Q: The target is 2-C-methyl-D-erythritol 2,4-cyclodiphosphate synthase from Thermotogaceae, with this sequence: MNLRVGIGTDRHALKKPGKMVLGGVVVSEEVGLKGHSDADVVCHALIDALLGAAALGDIGEYFDQSERWRNASSLVMLKRMRDLLVEKGWTIVNVDVTVTCGAVKLSPFRERMVETLANSLGIDKDSVNVKFKTANNLGFEASEGASAIAVCLISRSSSG

The starting minibinder is: MKILSVDENGNYTVEWDGHKYVQPSEKVPGMILQVYEYYGKDKEEFYKDAIDTYKNLIEIAEKNGRKKDVERAKKSLEETKKEYEEYKKKKAQ

In silico complex, binder last:
Amino acid sequence: MNLRVGIGTDRHALKKPGKMVLGGVVVSEEVGLKGHSDADVVCHALIDALLGAAALGDIGEYFDQSERWRNASSLVMLKRMRDLLVEKGWTIVNVDVTVTCGAVKLSPFRERMVETLANSLGIDKDSVNVKFKTANNLGFEASEGASAIAVCLISRSSSG
Amino acid sequence: MKILSVDENGNYTVEWDGHKYVQPSEKVPGMILQVYEYYGKDKEEFYKDAIDTYKNLIEIAEKNGRKKDVERAKKSLEETKKEYEEYKKKKAQ
């Protein structure tokens, strides 16, 4: 078997006042997300998707919550995870992310998020997609937080 | 890693791995540590590069009047210098 699929999810509550970072991009100067790291639900969901595809567990097994790493950058974590997959012989084929957030209009940031994620993953931007939902005034994502669902496809390279 | 500039909202433009990223001020010191911890060649290079990058951050923050950013970066710098001195003592033993 040379293809595997992974899925990951994450969600965080809103923090007011604060700054919001999604997909490695500052998308709001007025409202952010609560968390020990930068609370980037896009990067966290992608990390879990990659771990899932490679059957390597979940994000909690690789990134501790110690004070040394408080306010850590999720983009660096994402690139670290990509490097782990490459070391184990995996190639990332493509990723697809859906972000749901009612508090911030995210569509203006899509292209920058795609480019930033592609750079961290070491893949072509044509292999990265990010989609946005407004929650339609329903549930947690309408007013209390943001969530992301990520899917990835990976393939195993022959051992050299 | 290079700290290139800071905007009026306190977001720093950081150049790393051939790309530019815009990061909130409070996340930059942690990013510096992460990058060199994960991608430094050895512990000697980690300490030297982190210290140099914190000095770069302090210079940019000072030039732009960002006193809280300066205080935060100086704390990170001093902690890293202390760790480096301890590392050098152990290596000498």
């Amino acid at each position: 078997m040379n293809l595997r699929v992974g899925i990951g999810t994450d969600r965080h509550a809103l923090k007011k006042p604060g700054k919001m970072v999604l997909g490695g991009v500052v998308v709001s100067e007025e409202v952010g997300l609560k968390g020990h790291s930068d609370a980037d639900v896009v990067c966290h969901a992608l990390i879990d998707a990659l771990l899932g595809a490679a059957a390597l567990g979940d994000i909690g097994e690789y990134f501790d919550q110690s004070e040394r790493w408080r306010n850590a950058s999720s983009l660096v974590m994402l690139k670290r995870m990509r490097d782990l997959l490459v070391e184990k012989g995996w190639t990332i084929v493509n990723v697809d992310v859906t972000v749901t957030c009612g508090a911030v209009k995210l569509s203006p940031f899509r292209e920058r998020m795609v480019e930033t994620l592609a750079n961290s993953l070491g893949i072509d931007k044509d292999s990265v997609n990010v989609k946005f939902k407004t929650a339609n005034n329903l549930g947690f994502e309408a007013s209390e937080g943001a969530s992301a669902i990520a899917v990835c496809l990976i393939s195993r390279s022959s051992s050299g | 890693m290079k700290i290139l500039s800071v905007d009026e909202n306190g977001n720093y433009t950081v150049e790393w791995d051939g790309h530019k990223y815009v990061q909130p001020s409070e996340k930059v010191p942690g990013m510096i540590l992460q990058v060199y911890e994960y991608y430094g060649k050895d512990k000697e290079e980690f300490y030297k590069d982190a210290i140099d990058t914190y000095k770069n951050l302090i210079e940019i923050a000072e030039k732009n009047g960002r006193k809280k950013d300066v205080e935060r970066a100086k704390k990170s710098l001093e902690e890293t210098k202390k760790e480096y001195e301890e590392y050098k003592k152990k290596k000498a033993q």

A: Every structure and binding outcome here is a computer prediction, not a measurement.

Q: The starting design is the reference. What does K27Q do, in the binder's first helix?

A: Predicted affinity increases, and this design becomes the reference. The binder's Lys27 lies against the target's Asp38 and Asn71, both in loops, and hydrogen-bonds to Asn71. Glutamine stays against both but loses that bond. The contacts do not explain the gain, though the result suggests that this position needs no positive charge, even beside an aspartate.

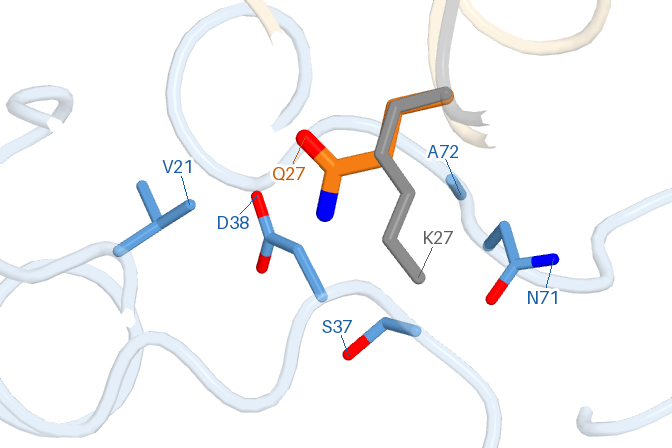
K27Q is shown with the target's Asp38, Asn71 and Ala72, the old side chain in gray, the new one in orange and target residues in blue. The close-ups each come from a single predicted structure, whose polar contacts are dashed; some don't hold up in repeat predictions, and the text doesn't count them.

Q: What about Q34K, further along the same helix?

A: It is expected to hurt, so Gln34 stays. This binder glutamine nestles among the target's Trp69, Ala72, Ser73 and Val76 and hydrogen-bonds to the backbone of Ser73. Lysine keeps only Trp69 from that group and reaches toward the target's Arg68, bringing two positive charges close together. The lost bond, the lost packing and the repulsion could all contribute.

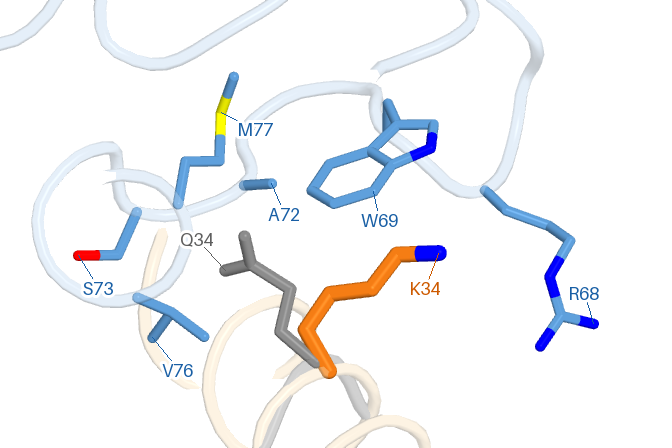
Q34K is shown with the target's Arg68, Trp69, Ala72, Ser73 and Val76.

Q: And an uncharged replacement there, Q34I?

A: Computed binding goes down, and the reference is unchanged. Isoleucine touches the target's Trp69 and Val76, as suits a hydrophobic side chain, but it loses Ala72 and Ser73 and has no polar group to offer the Ser73 backbone. The binder's Tyr38 also shifts from the target's Val76 to Phe63. Hydrophobic contact alone seems a poor substitute for what glutamine supplies.

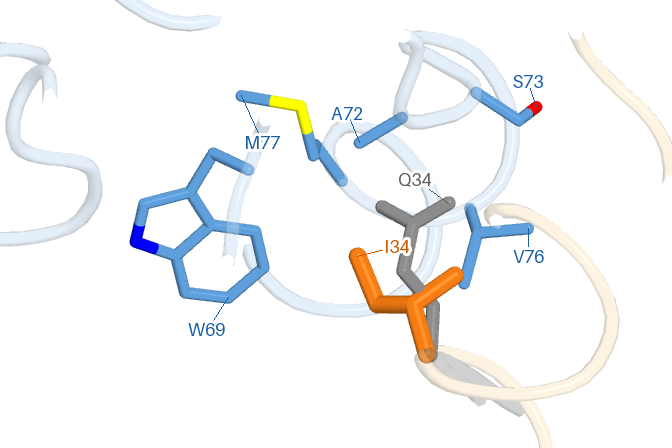
Q34I is shown with the target's Trp69, Ala72, Ser73 and Val76.

Q: How does Q27T+Q34S compare, with a small hydroxyl side chain at each position?

A: It scores about level with the reference and is not carried forward. The binder's Thr27 keeps the target's Asp38 but lets go of Asn71. Ser34 gives up Trp69 and Ala72, yet still touches Val76 and retains the hydrogen bond to the Ser73 backbone. Elsewhere, the binder's Gln23 bonds to the backbone of the target's Gly24, and its Tyr38 meets Phe63.

Serine keeps the bond that lysine and isoleucine lose, which suggests that the bond matters more than bulk at position 34. The accompanying changes make that inference tentative.

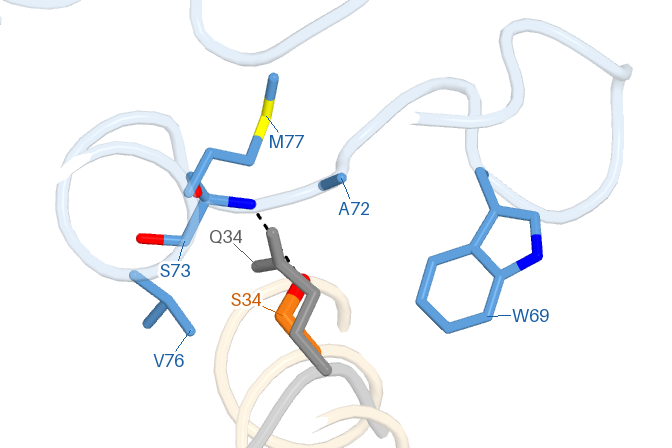
Q34S is shown with the target's Trp69, Ala72, Ser73 and Val76.

Q: What happens with Y39L, at the end of that helix?

A: It is predicted to be harmful, so the tyrosine is retained. The binder's Tyr39 reaches a target helix, hydrogen-bonding to Asp83 and to the backbone of Arg80. Leucine is shorter, cannot form those side-chain bonds and makes no lasting contact with the target.

Its neighbours in the binder rearrange. Glu37 forms a salt bridge with the target's Arg80, and Tyr38 picks up Lys79 and a hydrogen bond to Asp83, but both Val35 and Tyr38 leave the target's Val76. The new contacts apparently do not make up for the losses.

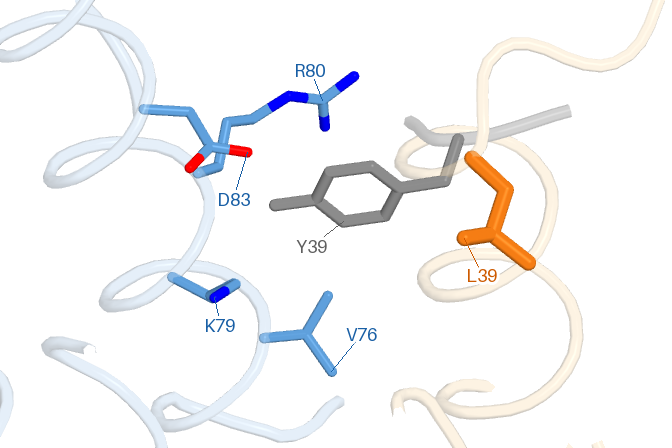
Y39L is shown with the target's Val76, Lys79, Arg80 and Asp83.

Q: What does E83S do, in the binder's third helix?

A: It is predicted to be harmless, with no clear gain, and the reference keeps Glu83. That glutamate forms a salt bridge with the target's Arg68. Serine does not engage the target, and the binder's Leu33 loses its contact with Arg68 too. The bridge therefore looks dispensable, perhaps because water competes well for charged groups on a loop.

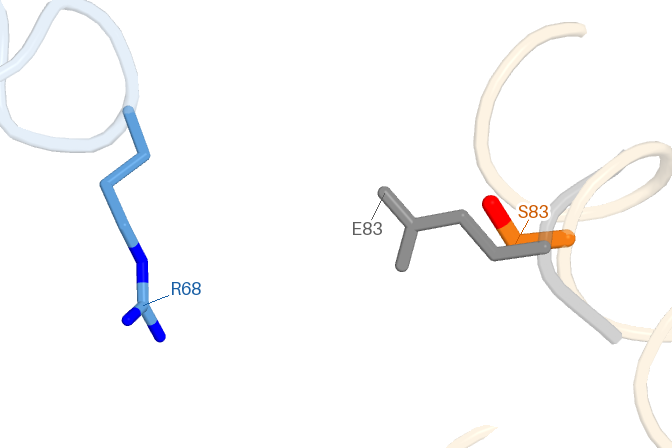
E83S is shown with the target's Arg68.

Q: Back in the first helix, what about G30A?

A: Computed binding goes up, making this the new reference. The binder's Gly30 has no persistent target contact, and the added methyl only grazes the target loop of Trp69, Arg70, Asn71 and Ala72. Meanwhile the binder's Gln27 gains a hydrogen bond to the target's Asp38, and its Leu33 leaves Arg68. Alanine favors a helix more than glycine does, so the benefit may come from a steadier helix as much as from direct contact.

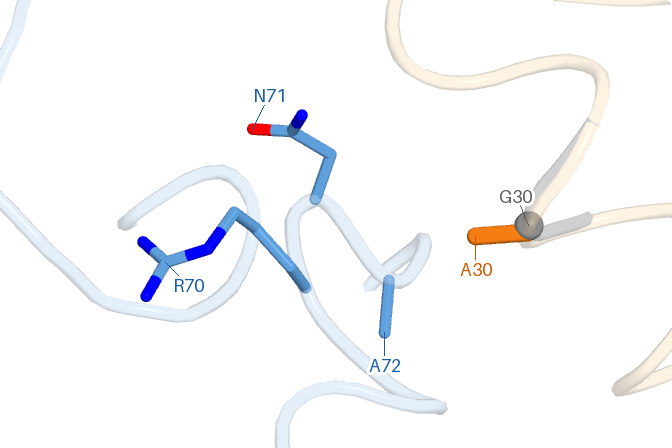
G30A is shown with the target's Arg70, Asn71 and Ala72.

Q: How does N9D+V22D fare, adding acids to a binder loop and its third strand?

A: Predicted affinity is essentially unchanged, and neither replacement is kept. Like Asn9, the binder's Asp9 hydrogen-bonds through its backbone to the target's Lys19 and rests against Glu29, but it now puts a negative charge beside that glutamate. The binder's Val22 only brushes the target's Gly24 and Val26, whereas Asp22 forms a salt bridge with the target's Arg112. The binder's Leu33 also regains Arg68. Attraction and repulsion may cancel, or both may be minor.

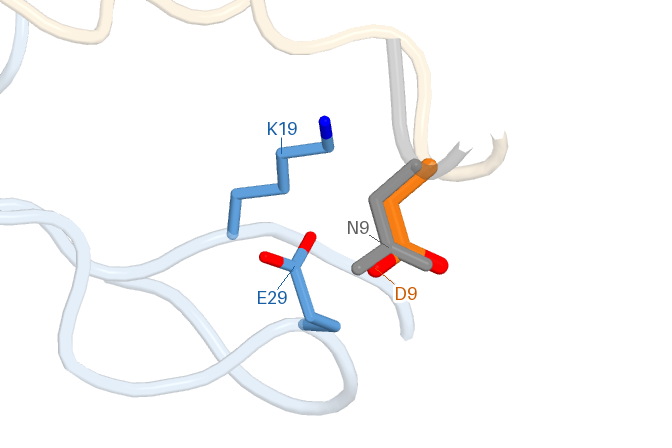
N9D is shown with the target's Lys19 and Glu29.

Q: What comes of A30H+Y38W, which enlarges two side chains in the first helix?

A: This design scores below the reference, so Ala30 and Tyr38 remain. The binder's His30 goes beyond alanine's light touch, bonding to the backbone of the target's Arg70 and resting against Asn71. Its Trp38 keeps tyrosine's contacts with the target's Val76 and Arg80, and adds Phe63, Met77 and a backbone hydrogen bond to Arg80. Farther away, the binder's Pro24 loses the target's Lys19.

The richer local contacts do not explain the decline. Extra bulk might shift how the binder sits, but neither replacement can be blamed individually.

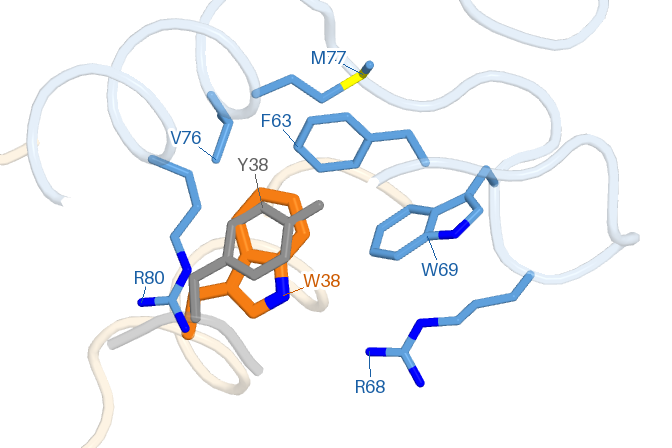
Y38W is shown with the target's Phe63, Val76, Met77 and Arg80.

Q: And M31Q, in the same helix?

A: Predicted affinity decreases, and the methionine stays. Both side chains lie against the target's Ser73 and Val76, so the difference is probably chemical. Methionine gives valine a flexible, nonpolar partner, while glutamine brings an amide that gains no hydrogen bond to the target in return for being shielded from water.

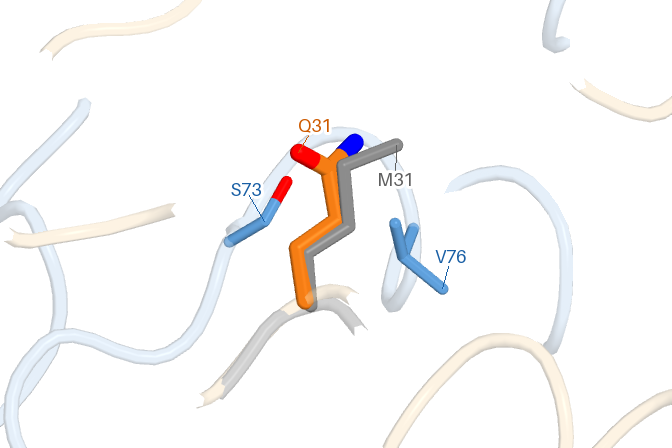
M31Q is shown with the target's Ser73 and Val76.

Q: What does P24N do, in the binder's third strand?

A: It is expected to make little difference and is not adopted. The binder's Pro24 sits against the target's Lys19, Val21 and Val26, and asparagine keeps only Lys19. However, the binder's Glu26 now meets the target's Asn71, and its Tyr38 meets Phe63. Either these contacts compensate, or the two valines contribute little here.

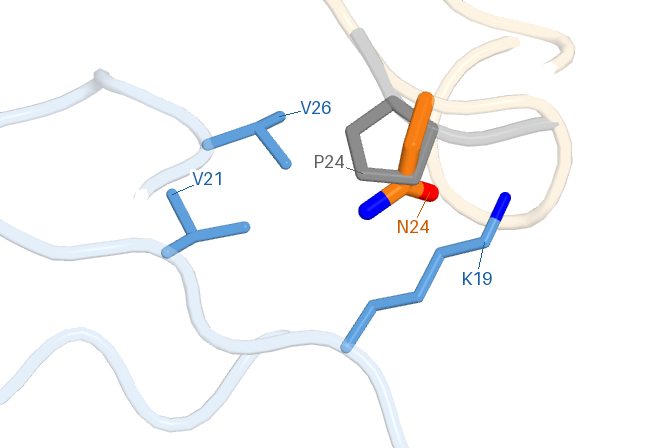
P24N is shown with the target's Lys19, Val21 and Val26.

Q: What does Q34I do now that the reference carries Ala30?

A: Computed binding goes down sharply, and Gln34 is retained. Isoleucine touches the target's Trp69, Ala72 and Val76 but again loses Ser73 and the bond to its backbone. The binder's Gln27 also loses its hydrogen bond to the target's Asp38, and its Tyr38 comes away from Val76. With losses on either side of the replacement, Gln34 appears to help seat the whole helix.

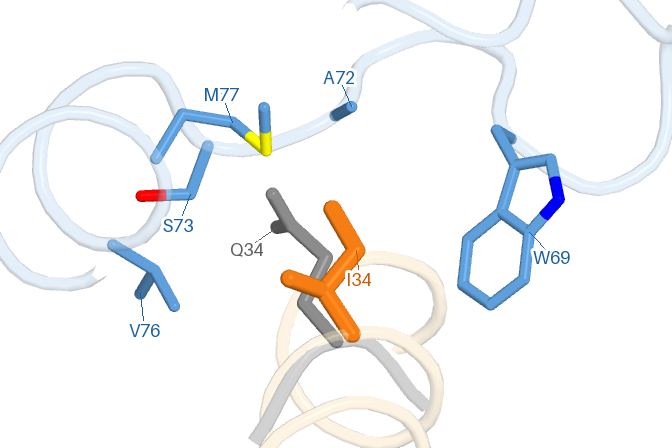
Q34I is shown with the target's Trp69, Ala72, Ser73 and Val76.

Q: What about Y39W+G40S, where the first helix runs into a loop?

A: The pair is expected to help, and it enters the reference. The binder's Tyr39 touches the target's Lys79 and Asp83 and bonds to Asp83 and the Arg80 backbone. Tryptophan gives up the backbone bond but keeps a hydrogen bond to Asp83, and spreads across Val76, Lys79 and Arg80. Its broad ring suits the valine and the hydrocarbon stems of those basic residues.

Neither glycine nor serine at binder position 40 holds on to the target, and the binder's Met31 loses Ser73. Tryptophan is a plausible source of the gain, but an effect of serine on the loop cannot be excluded.

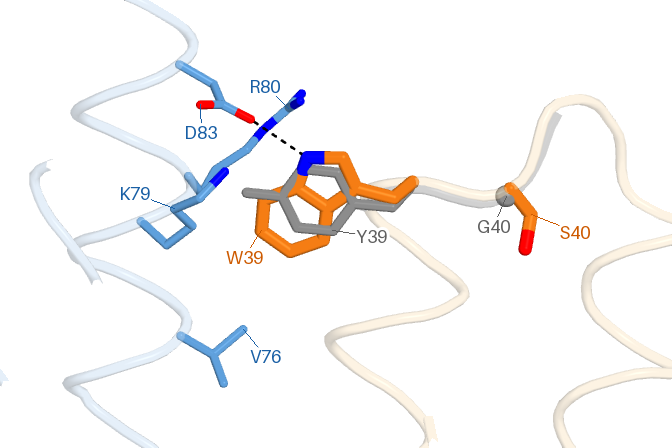
Y39W+G40S is shown with the target's Val76, Lys79, Arg80 and Asp83.

Q: Next door, what does Y38A do?

A: It is predicted to be harmful, so Tyr38 stays. The binder's tyrosine spans the target's Val76 and Arg80, while alanine reaches only Arg80. The binder's Gln23 also loses a hydrogen bond to the target's Ser73. Removing the ring probably leaves the hydrophobic surface around Val76 less well covered.

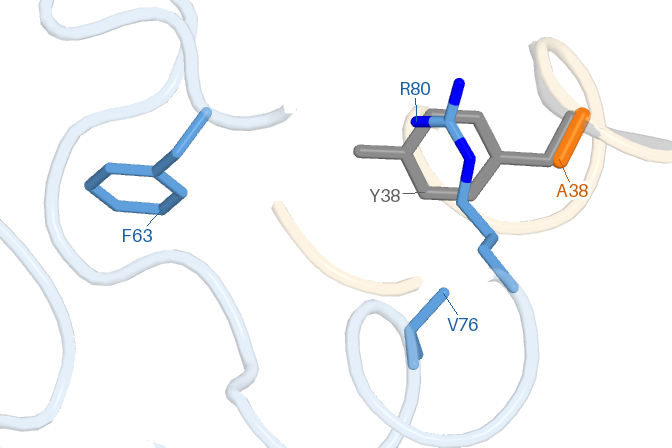
Y38A is shown with the target's Phe63, Val76 and Arg80.

Q: How does Y21L+E37F compare, changing the third strand and the first helix?

A: It scores above the reference and takes its place. The binder's Tyr21 touches the target's Leu75 and Thr116, and leucine keeps only Leu75, a good nonpolar match. The binder's Phe37 gives up glutamate's salt bridge with the target's Arg68 but stays against Trp69, pairing one aromatic ring with another. The binder's Asp17 also loses its salt bridge to the target's Lys79, and its Gln23 loses the bond to Ser73.

Better matching of nonpolar surfaces may outweigh these polar losses, although the two replacements cannot be credited separately.

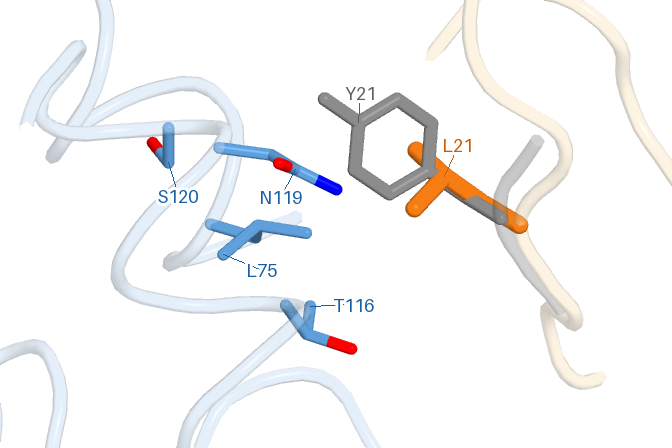
Y21L is shown with the target's Leu75, Thr116 and Asn119.

Q: Which design is best overall?

A: The one carrying Y21L+K27Q+G30A+E37F+Y39W+G40S. Its predicted binding is far above that of the start, and its interface is modelled with confidence. Its sequence is: MKILSVDENGNYTVEWDGHKLVQPSEQVPAMILQVYFYWSKDKEEFYKDAIDTYKNLIEIAEKNGRKKDVERAKKSLEETKKEYEEYKKKKAQ

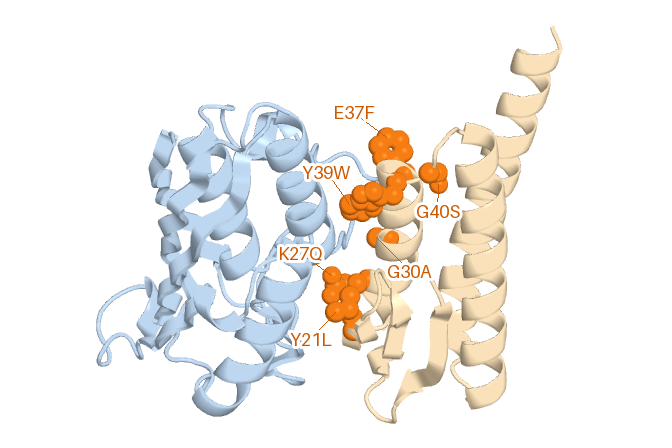
The final complex is shown with the target in pale blue, the binder in pale orange and side chains that differ from the start as orange spheres.

Q: What does this target want from a binder?

A: The predictions favor a binder helix laid along the target's Trp69 loop and the helix from Val76 to Asp83. On the binder, position 34 wants a neutral polar side chain that bonds to the target's Ser73 backbone, with glutamine the best supported. Position 31 prefers nonpolar methionine against Val76, and position 38 suits tyrosine across Val76 and Arg80. Position 39 favors a large aromatic able to hydrogen-bond to Asp83. Glutamine at 27 and alanine at 30 each improve computed binding, while Trp39 with Ser40, and Leu21 with Phe37, are supported only as pairs.

The binder's Asn9, Asn11, Trp16 and His19 also touch the target in both the starting and final designs, but their individual worth is untested. Its Pro24 and Glu83 appear replaceable.

The predictions argue against lysine or isoleucine at binder position 34, glutamine at 31, alanine at 38, leucine at 39, and histidine at 30 combined with tryptophan at 38. They favor well-matched nonpolar surfaces and a few well-placed hydrogen bonds over simply adding contacts or salt bridges.